# Fitting a minibinder to the zinc uptake regulator ZUR

The target is the zinc uptake regulation protein ZUR from Bacteroidia, possibly a single domain of it. The binder is a 91-residue miniprotein.

Target sequence: MVAKINEITSLLKDKGLNVTEIRRQLVALLWTPGSALTQKEIEEALEQELGSVDRVTLYRNLRLLMEKQVIHQIPMDAQTVKYKLAGAHKKVDHPHFHCSHCDKLLCMPQVKIEENMLPGGFVIQSSHLIIEGVCDLCNIPQKPEEPLKD

Starting binder sequence: SFRAKLRAILEDFLKNLANKKLKKFLRDEFLEAIDEIDDDDDDDIEFLAEFMLSRVKRSLKASAKISKRDAEAFLTFKAAINELMAELRRR

Predicted complex (target, then binder):
């Protein structure tokens, strides 16, 4: 708990950011590996922790944290984006895996899309890949229930 | 007021937009946000205008296909937002 607060404070200072309570809480919400939240989910969680949260202030902080590469904005579909910690990754162009059971969004930088996978003459300018499925922890077979007997 | 202008620009865009999912998203996210800004807070109005433009652009780029109606609505929206921001910066 104190170590988490100190790590978050150090991260913000290392990125040249003033340490404010809203920034600390934003990073704390995203601290757990695989955590990714929509803007609405962040707003609701901050209201529980801090009370009334001005939306423009929230938007300013989200933009600043993205500009400083503390967080990434990950497009899930045309209308839905999620925010997650950038971690060691400076770019957002690696694939992500979304588990439909636990809702975690896992980085998959080992999955690569290369130009030689495309038809000849195609050039990649950018790629965005979200893989939807069930993660290893959620993909645990359940034993059949015992059949009912007289 | 600039807040009223921003609100009118968004409402006009919503009226012209055919994409129902995008319309719902923008209404839910931004109408209240505009109404939370003080009438004389030009810095917050400019910021929100730019933020909305960026989010709309991202949403349209993520769509597999954009209709001609929505593309035209976006160009009108973008022009109106840029004019509003230019007007704010002159003050």
């Amino acid at each position: 708990m104190v170590a988490k607060i100190n790590e978050i404070t150090s991260l913000l200072k290392d990125k040249g950011l003033n340490v404010t309570e809203i920034r600390r809480q934003l990073v704390a919400l995203l601290w757990t590996p695989g955590s990714a939240l929509t803007q609405k989910e962040i707003e609701e969680a901050l209201e529980q922790e801090l009370g009334s949260v001005d939306r423009v202030t929230l938007y300013r902080n989200l933009r600043l944290l993205m500009e400083k590469q503390v967080i990434h904005q990950i497009p899930m579909d045309a209308q839905t984006v999620k925010y997650k910690l950038a971690g060691a990754h400076k770019k957002v162009d690696h694939p992500h895996f979304h588990c439909s059971h636990c809702d975690k969004l896992l980085c998959m930088p080992q999955v690569k899309i290369e130009e030689n996978m495309l038809p000849g003459g195609f050039v990649i300018q950018s790629s965005h890949l979200i893989i939807e499925g069930v993660c290893d922890l959620c993909n645990i077979p359940q034993k059949p229930e015992e059949p009912l007997k007289d | 007021s600039f807040r009223a202008k921003l609100r009118a620009i968004l409402e006009d865009f919503l009226k012209n937009l055919a994409n129902k999912k995008l319309k719902k998203f923008l209404r839910d996210e931004f109408l209240e946000a505009i109404d939370e800004i003080d009438d004389d807070d030009d810095d917050d109005i400019e910021f929100l205008a730019e933020f909305m433009l960026s989010r709309v652009k991202r949403s349209l780029k993520a769509s597999a296909k954009i209709s001609k109606r929505d593309a035209e609505a976006f160009l009108t929206f973008k022009a109106a937002i840029n004019e509003l921001m230019a007007e704010l910066r002159r003050r």

The target's site includes helical residues (Gln39, Arg55, Val56, Tyr59, Arg60, Arg63), strand residues (Gln73, Pro75, Asp77, Val81, Tyr83) and loop residues (Asp54, Ala78, Gln79, His128).

All structures and effects on binding described here are computed from models of the interface, not measured. Each design mutates the reference, the best binder up to that point. The first reference is the starting sequence, which has no reliably predicted placement on the target.

## 1. Position 32

Mutating glutamate 32 to aspartate, in the binder's second helix, leaves predicted binding about the same. The side chain shortens but keeps its charge. Neither version docks convincingly, and the reference stands.

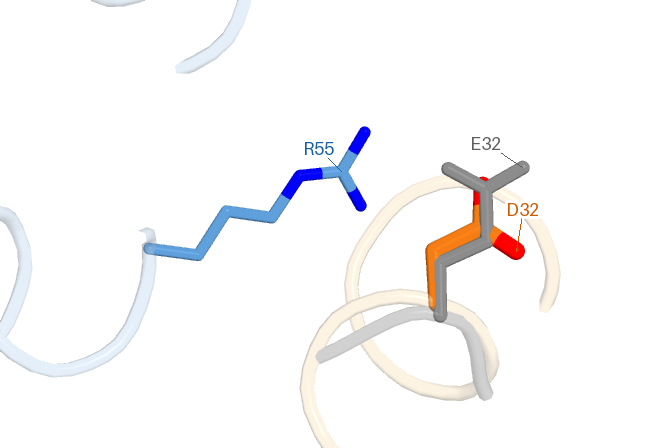
Glutamate 32 to aspartate near target Arg55, with the old side chain gray, the new one orange and target residues blue. In every panel, a dashed line is a polar contact in that particular model; the description keeps to bonds found in a majority of the models.

## 2. Position 47

With phenylalanine 47 changed to glutamine, predicted binding is weaker. The third helix trades an aromatic ring for a polar amide, but no dependable contacts explain the loss. The mutation is dropped.

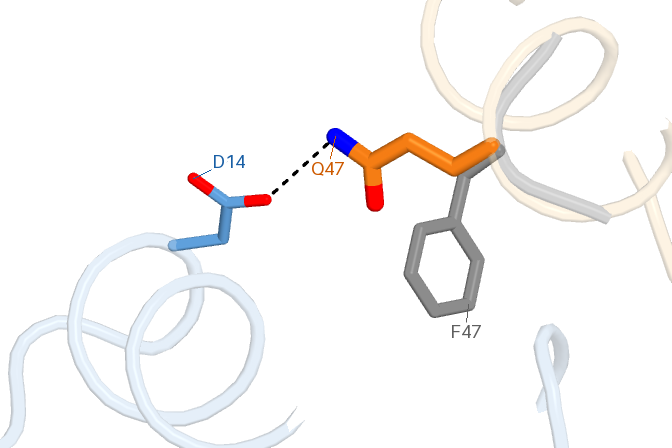
Phenylalanine 47 to glutamine near target Asp14, with the old binder overlaid on the new pose.

## 3. Position 50

Glutamate 50 to alanine is computed to be unfavorable. It removes a negative charge from the third helix, with the binder's placement still uncertain. Glu50 stays.

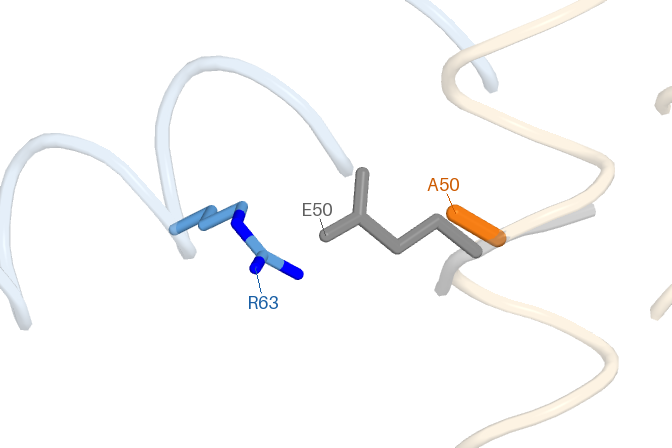
Glutamate 50 to alanine, with target Arg63.

## 4. Position 44

Predicted affinity decreases on mutating aspartate 44 to phenylalanine. A large hydrophobic ring replaces a small acid in the third helix without settling the pose, so Asp44 is retained.

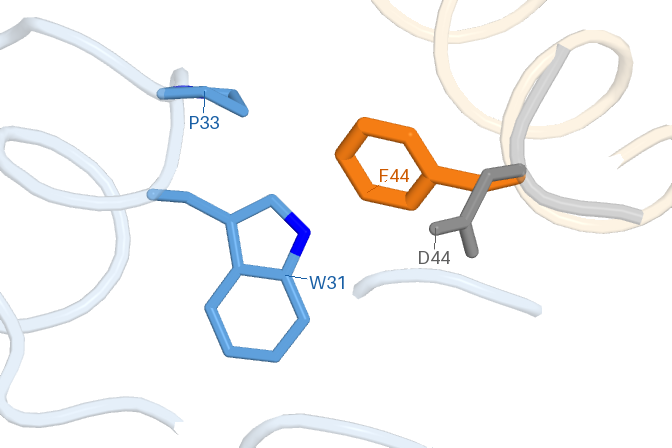
Aspartate 44 to phenylalanine near target Trp31 and Pro33, with the old binder overlaid on the new pose.

## 5. Position 36

Glutamate 36 to lysine, a charge reversal in the second helix, is predicted to be harmful and is discarded. It may suit the arginine-rich site poorly, though no trustworthy structure supports this inference.

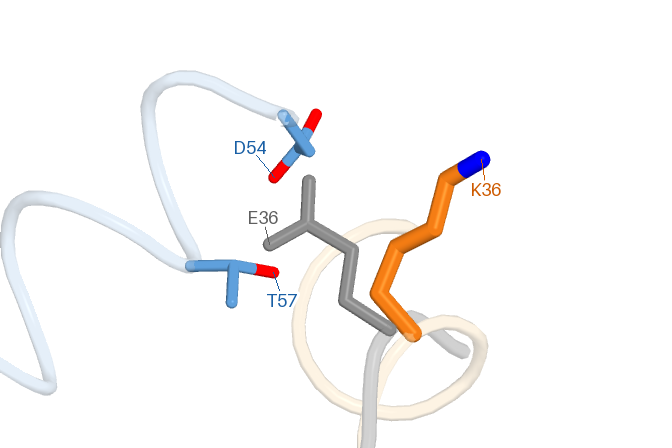
Glutamate 36 to lysine near target Asp54 and Thr57, with the old binder overlaid on the new pose.

## 6. Position 37

Changing isoleucine 37 to serine weakens predicted binding. The loop after the second helix loses a branched hydrophobic side chain, and docking remains unresolved. The reference keeps Ile37.

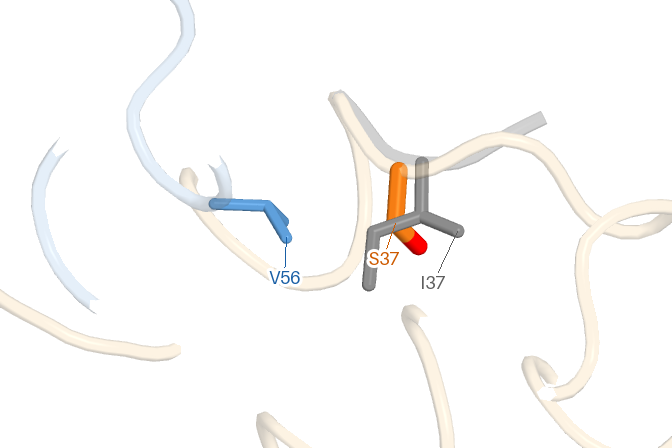
Isoleucine 37 to serine, with target Val56.

## 7. Position 25

Phenylalanine 25 to leucine lowers predicted affinity. This second-helix position stays hydrophobic but loses its ring, and the models are too uncertain to say why that matters. Leucine is not adopted.

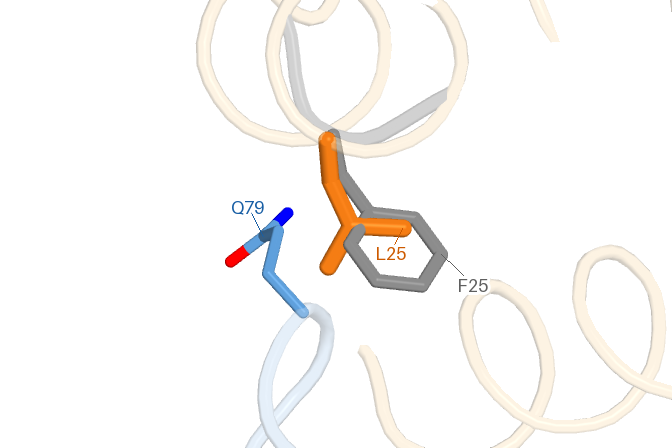
Phenylalanine 25 to leucine, with target Gln79.

## 8. Position 30

Phenylalanine 30 to methionine is computed to be unfavorable. A flexible chain replaces a rigid ring in the second helix, again without a credible pose. The reference is unchanged.

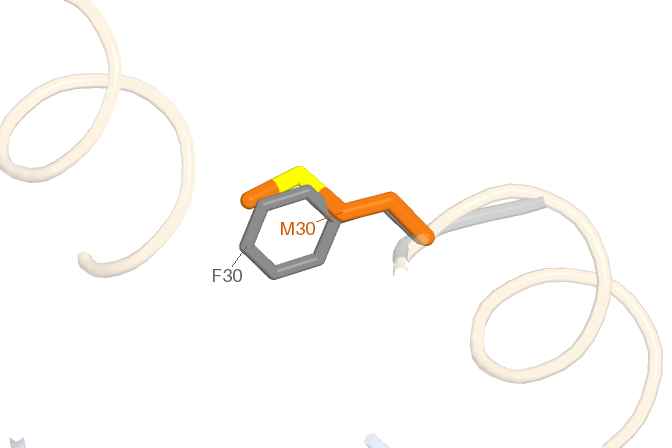
Phenylalanine 30 to methionine, with the old binder overlaid on the new pose and no target residue close enough to draw.

## 9. Position 62

With alanine 62 mutated to phenylalanine, predicted binding is far stronger. The binder now has a well-defined pose, in which the new ring on its third helix rests against target Pro75, Ala78 and His128. Proline and histidine rings make good partners for an aromatic side chain, which probably supplies an anchor that a methyl group cannot. This design becomes the reference.

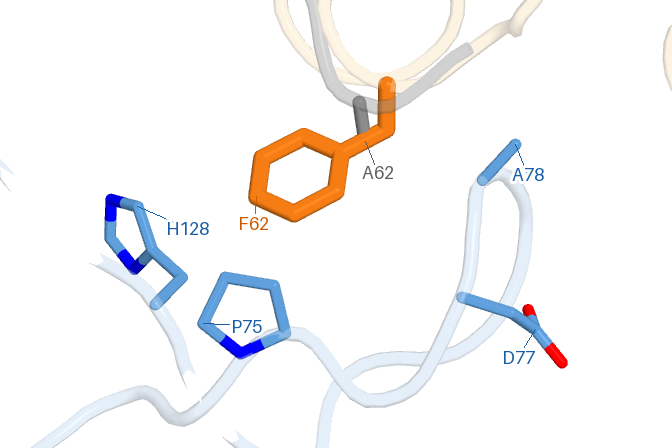
Alanine 62 to phenylalanine, with target Pro75, Asp77, Ala78 and His128.

## 10. Positions 25 and 29

Phenylalanine 25 to tyrosine, together with glutamate 29 to methionine, greatly increases predicted affinity. Both lie in the second helix. Binder Tyr25 leans on target Gln79, as the phenylalanine does. In the reference, Glu29 hydrogen-bonds to target Gln39 and Tyr59 and, through its backbone, to target Arg55. Met29 instead packs against Gln39 and Tyr59, and its backbone hydrogen bond goes to Tyr59. Binder Arg58 also gains contact with target Pro75.

Methionine may cover the target's tyrosine without the cost of stripping water from a charge, but neither mutation can be credited alone. Both are carried forward.

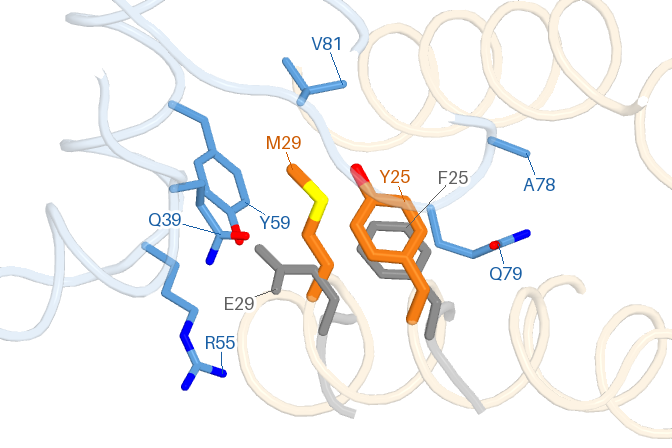
Glutamate 29 to methionine and phenylalanine 25 to tyrosine, with target Gln39, Arg55, Tyr59, Ala78, Gln79 and Val81.

## 11. Positions 30 and 33

Combining phenylalanine 30 to alanine with alanine 33 to glycine makes predicted binding much weaker. In the reference, these second-helix residues touch target Tyr59 and Arg55, respectively, whereas the mutant has no reliable placement. Lost packing and glycine's tendency to loosen helices could both contribute. Neither mutation is kept.

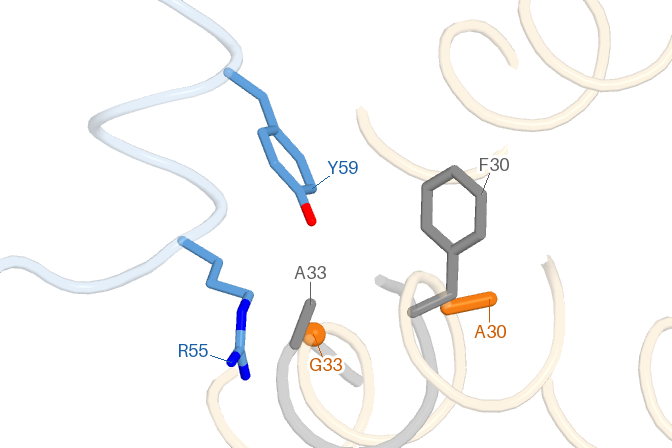
Alanine 33 to glycine and phenylalanine 30 to alanine, with target Arg55 and Tyr59.

## 12. Position 36

Glutamate 36 to alanine is predicted to be very harmful. Binder Glu36 lies against target Asp54, despite their like charges, and hydrogen-bonds to the backbone of target Arg55. With alanine, the pose becomes uncertain. The bond, which neither alanine nor lysine can accept through its side chain, plausibly outweighs the repulsion. Glu36 remains.

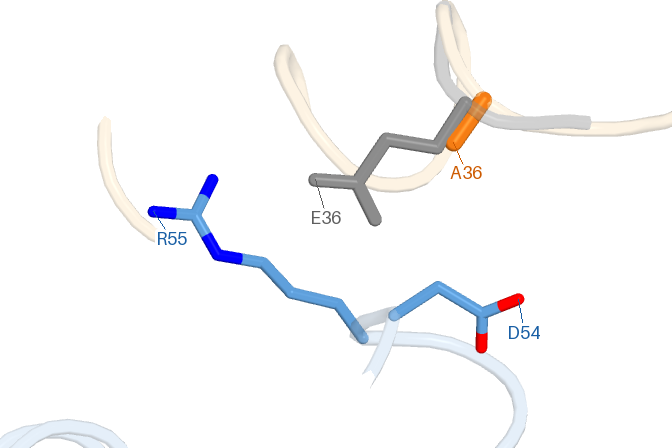
Glutamate 36 to alanine near target Asp54 and Arg55, with the variant overlaid on the earlier design's pose.

## 13. Position 48

Predicted affinity decreases with leucine 48 to valine. In the third helix, Leu48 reaches target Tyr59, while the shorter valine meets target Val56 instead. Binder Glu36 gains packing with target Arg55, but binder Arg58 loses touch with Pro75. Leucine's reach to the tyrosine appears to matter, and it is retained.

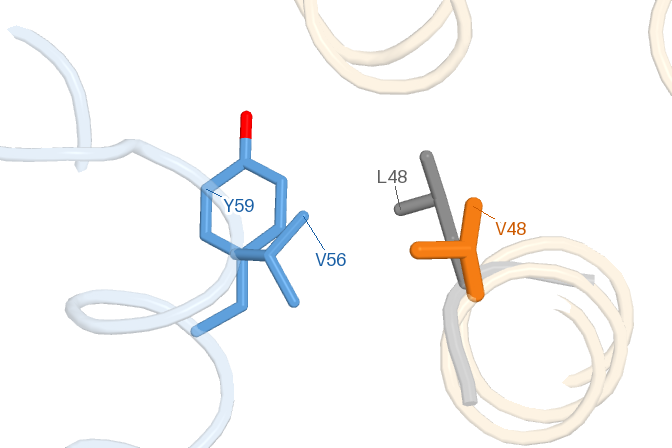
Leucine 48 to valine, with target Val56 and Tyr59.

## 14. Positions 32 and 62

Glutamate 32 to lysine, paired with phenylalanine 62 to tyrosine, is computed to be strongly unfavorable. In the reference, Glu32 forms a salt bridge with target Arg55, and Phe62 sits against target Pro75 and His128. The mutant no longer docks convincingly. Lysine might repel the arginine, or the added hydroxyl might fit poorly, and the two effects cannot be separated. Both mutations are dropped.

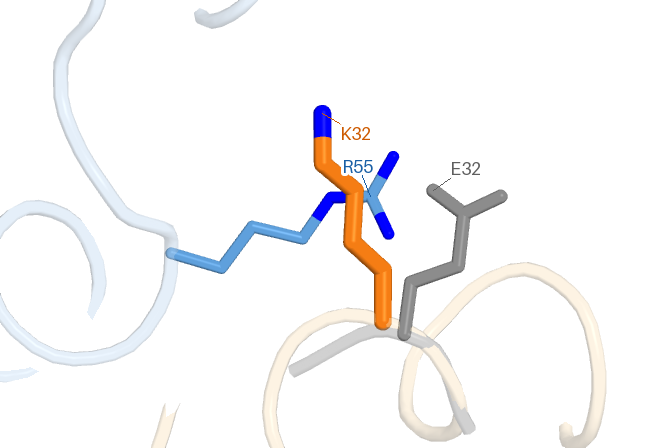
Glutamate 32 to lysine near target Arg55, with the variant overlaid on the earlier design's pose.

## 15. Positions 44 and 62

When aspartate 44 to asparagine accompanies phenylalanine 62 to leucine, predicted binding is weaker. Binder Asn44 keeps the contact with target Val56, but a hydrogen bond replaces the salt bridge to target Arg60. Leu62 still meets target Pro75 and His128 and also touches Ala78. Losing the charge, the ring or both could be responsible. The reference holds.

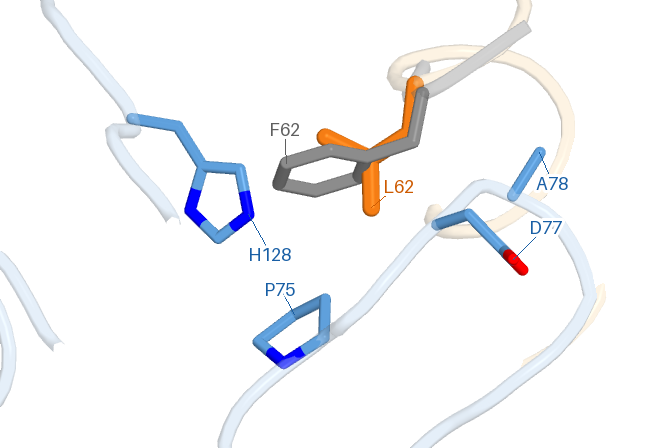
Phenylalanine 62 to leucine, with target Pro75, Asp77, Ala78 and His128.

## 16. Position 58

Arginine 58 to leucine, in the third helix, is predicted to be helpful. Binder Arg58 hydrogen-bonds to target Gln73 and touches Pro75. Leucine gives up that bond and nestles against Gln73, Pro75 and Val81. This largely nonpolar strand surface seems to suit a compact hydrophobic group better than a long charged one. The design becomes the reference.

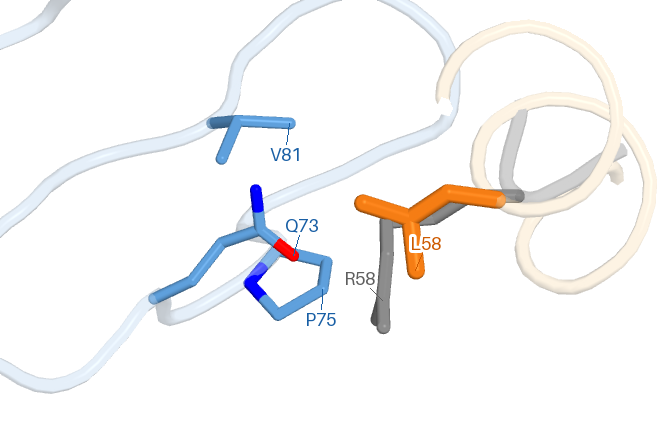
Arginine 58 to leucine, with target Gln73, Pro75 and Val81.

## 17. Position 32

Glutamate 32 to glutamine is predicted to be harmless, with no clear gain. The side chain still lies along target Arg55, with a hydrogen bond replacing the salt bridge. A neutral polar partner apparently suffices here. The reference keeps Glu32.

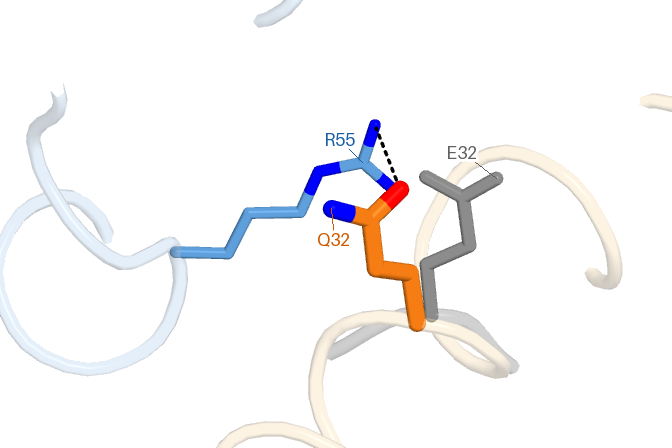
Glutamate 32 to glutamine, with target Arg55.

## What the target asks of a binder

Design 16 is the best overall, with a confidently modelled interface and far stronger predicted binding than the start. It carries phenylalanine 25 to tyrosine, glutamate 29 to methionine, arginine 58 to leucine and alanine 62 to phenylalanine.

Final binder sequence: SFRAKLRAILEDFLKNLANKKLKKYLRDMFLEAIDEIDDDDDDDIEFLAEFMLSRVKLSLKFSAKISKRDAEAFLTFKAAINELMAELRRR

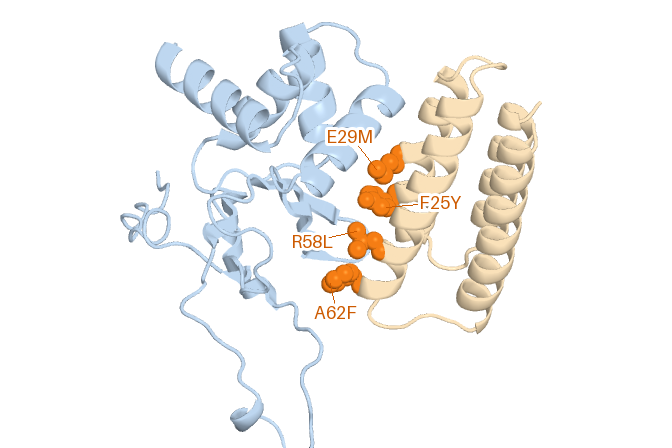
The final complex, with the target pale blue, the binder pale orange and side chains that differ from the start as orange spheres.

The predictions favor hydrophobic cover of two patches. On the target's strands and nearby loop, binder Phe62 lies against Pro75 and His128, while Leu58 covers Gln73, Pro75 and Val81. On the helical side, binder Met29, Phe30, Phe47, Leu48 and Phe51 surround target Tyr59. Nearby, binder Ile37 meets target Val56. Binder Tyr25 rests on target Gln79, although its benefit is seen only together with Met29.

The models also favor acids facing the target's arginines. Binder Glu36 engages both the backbone and the charge of target Arg55, Asp44 pairs with Arg60, and Glu50 pairs with Arg63. Binder position 32 accepts either glutamate or glutamine.

The changes to avoid, by these predictions, are removing the acid at binder position 36, shortening Leu48, and trimming Phe30 and Ala33 together. Lys32 with Tyr62 and Asn44 with Leu62 are also disfavored as pairs. More tentatively, since the evidence comes from uncertain poses, the binder should keep its rings at 25 and 47, its isoleucine at 37 and its acids at 44 and 50.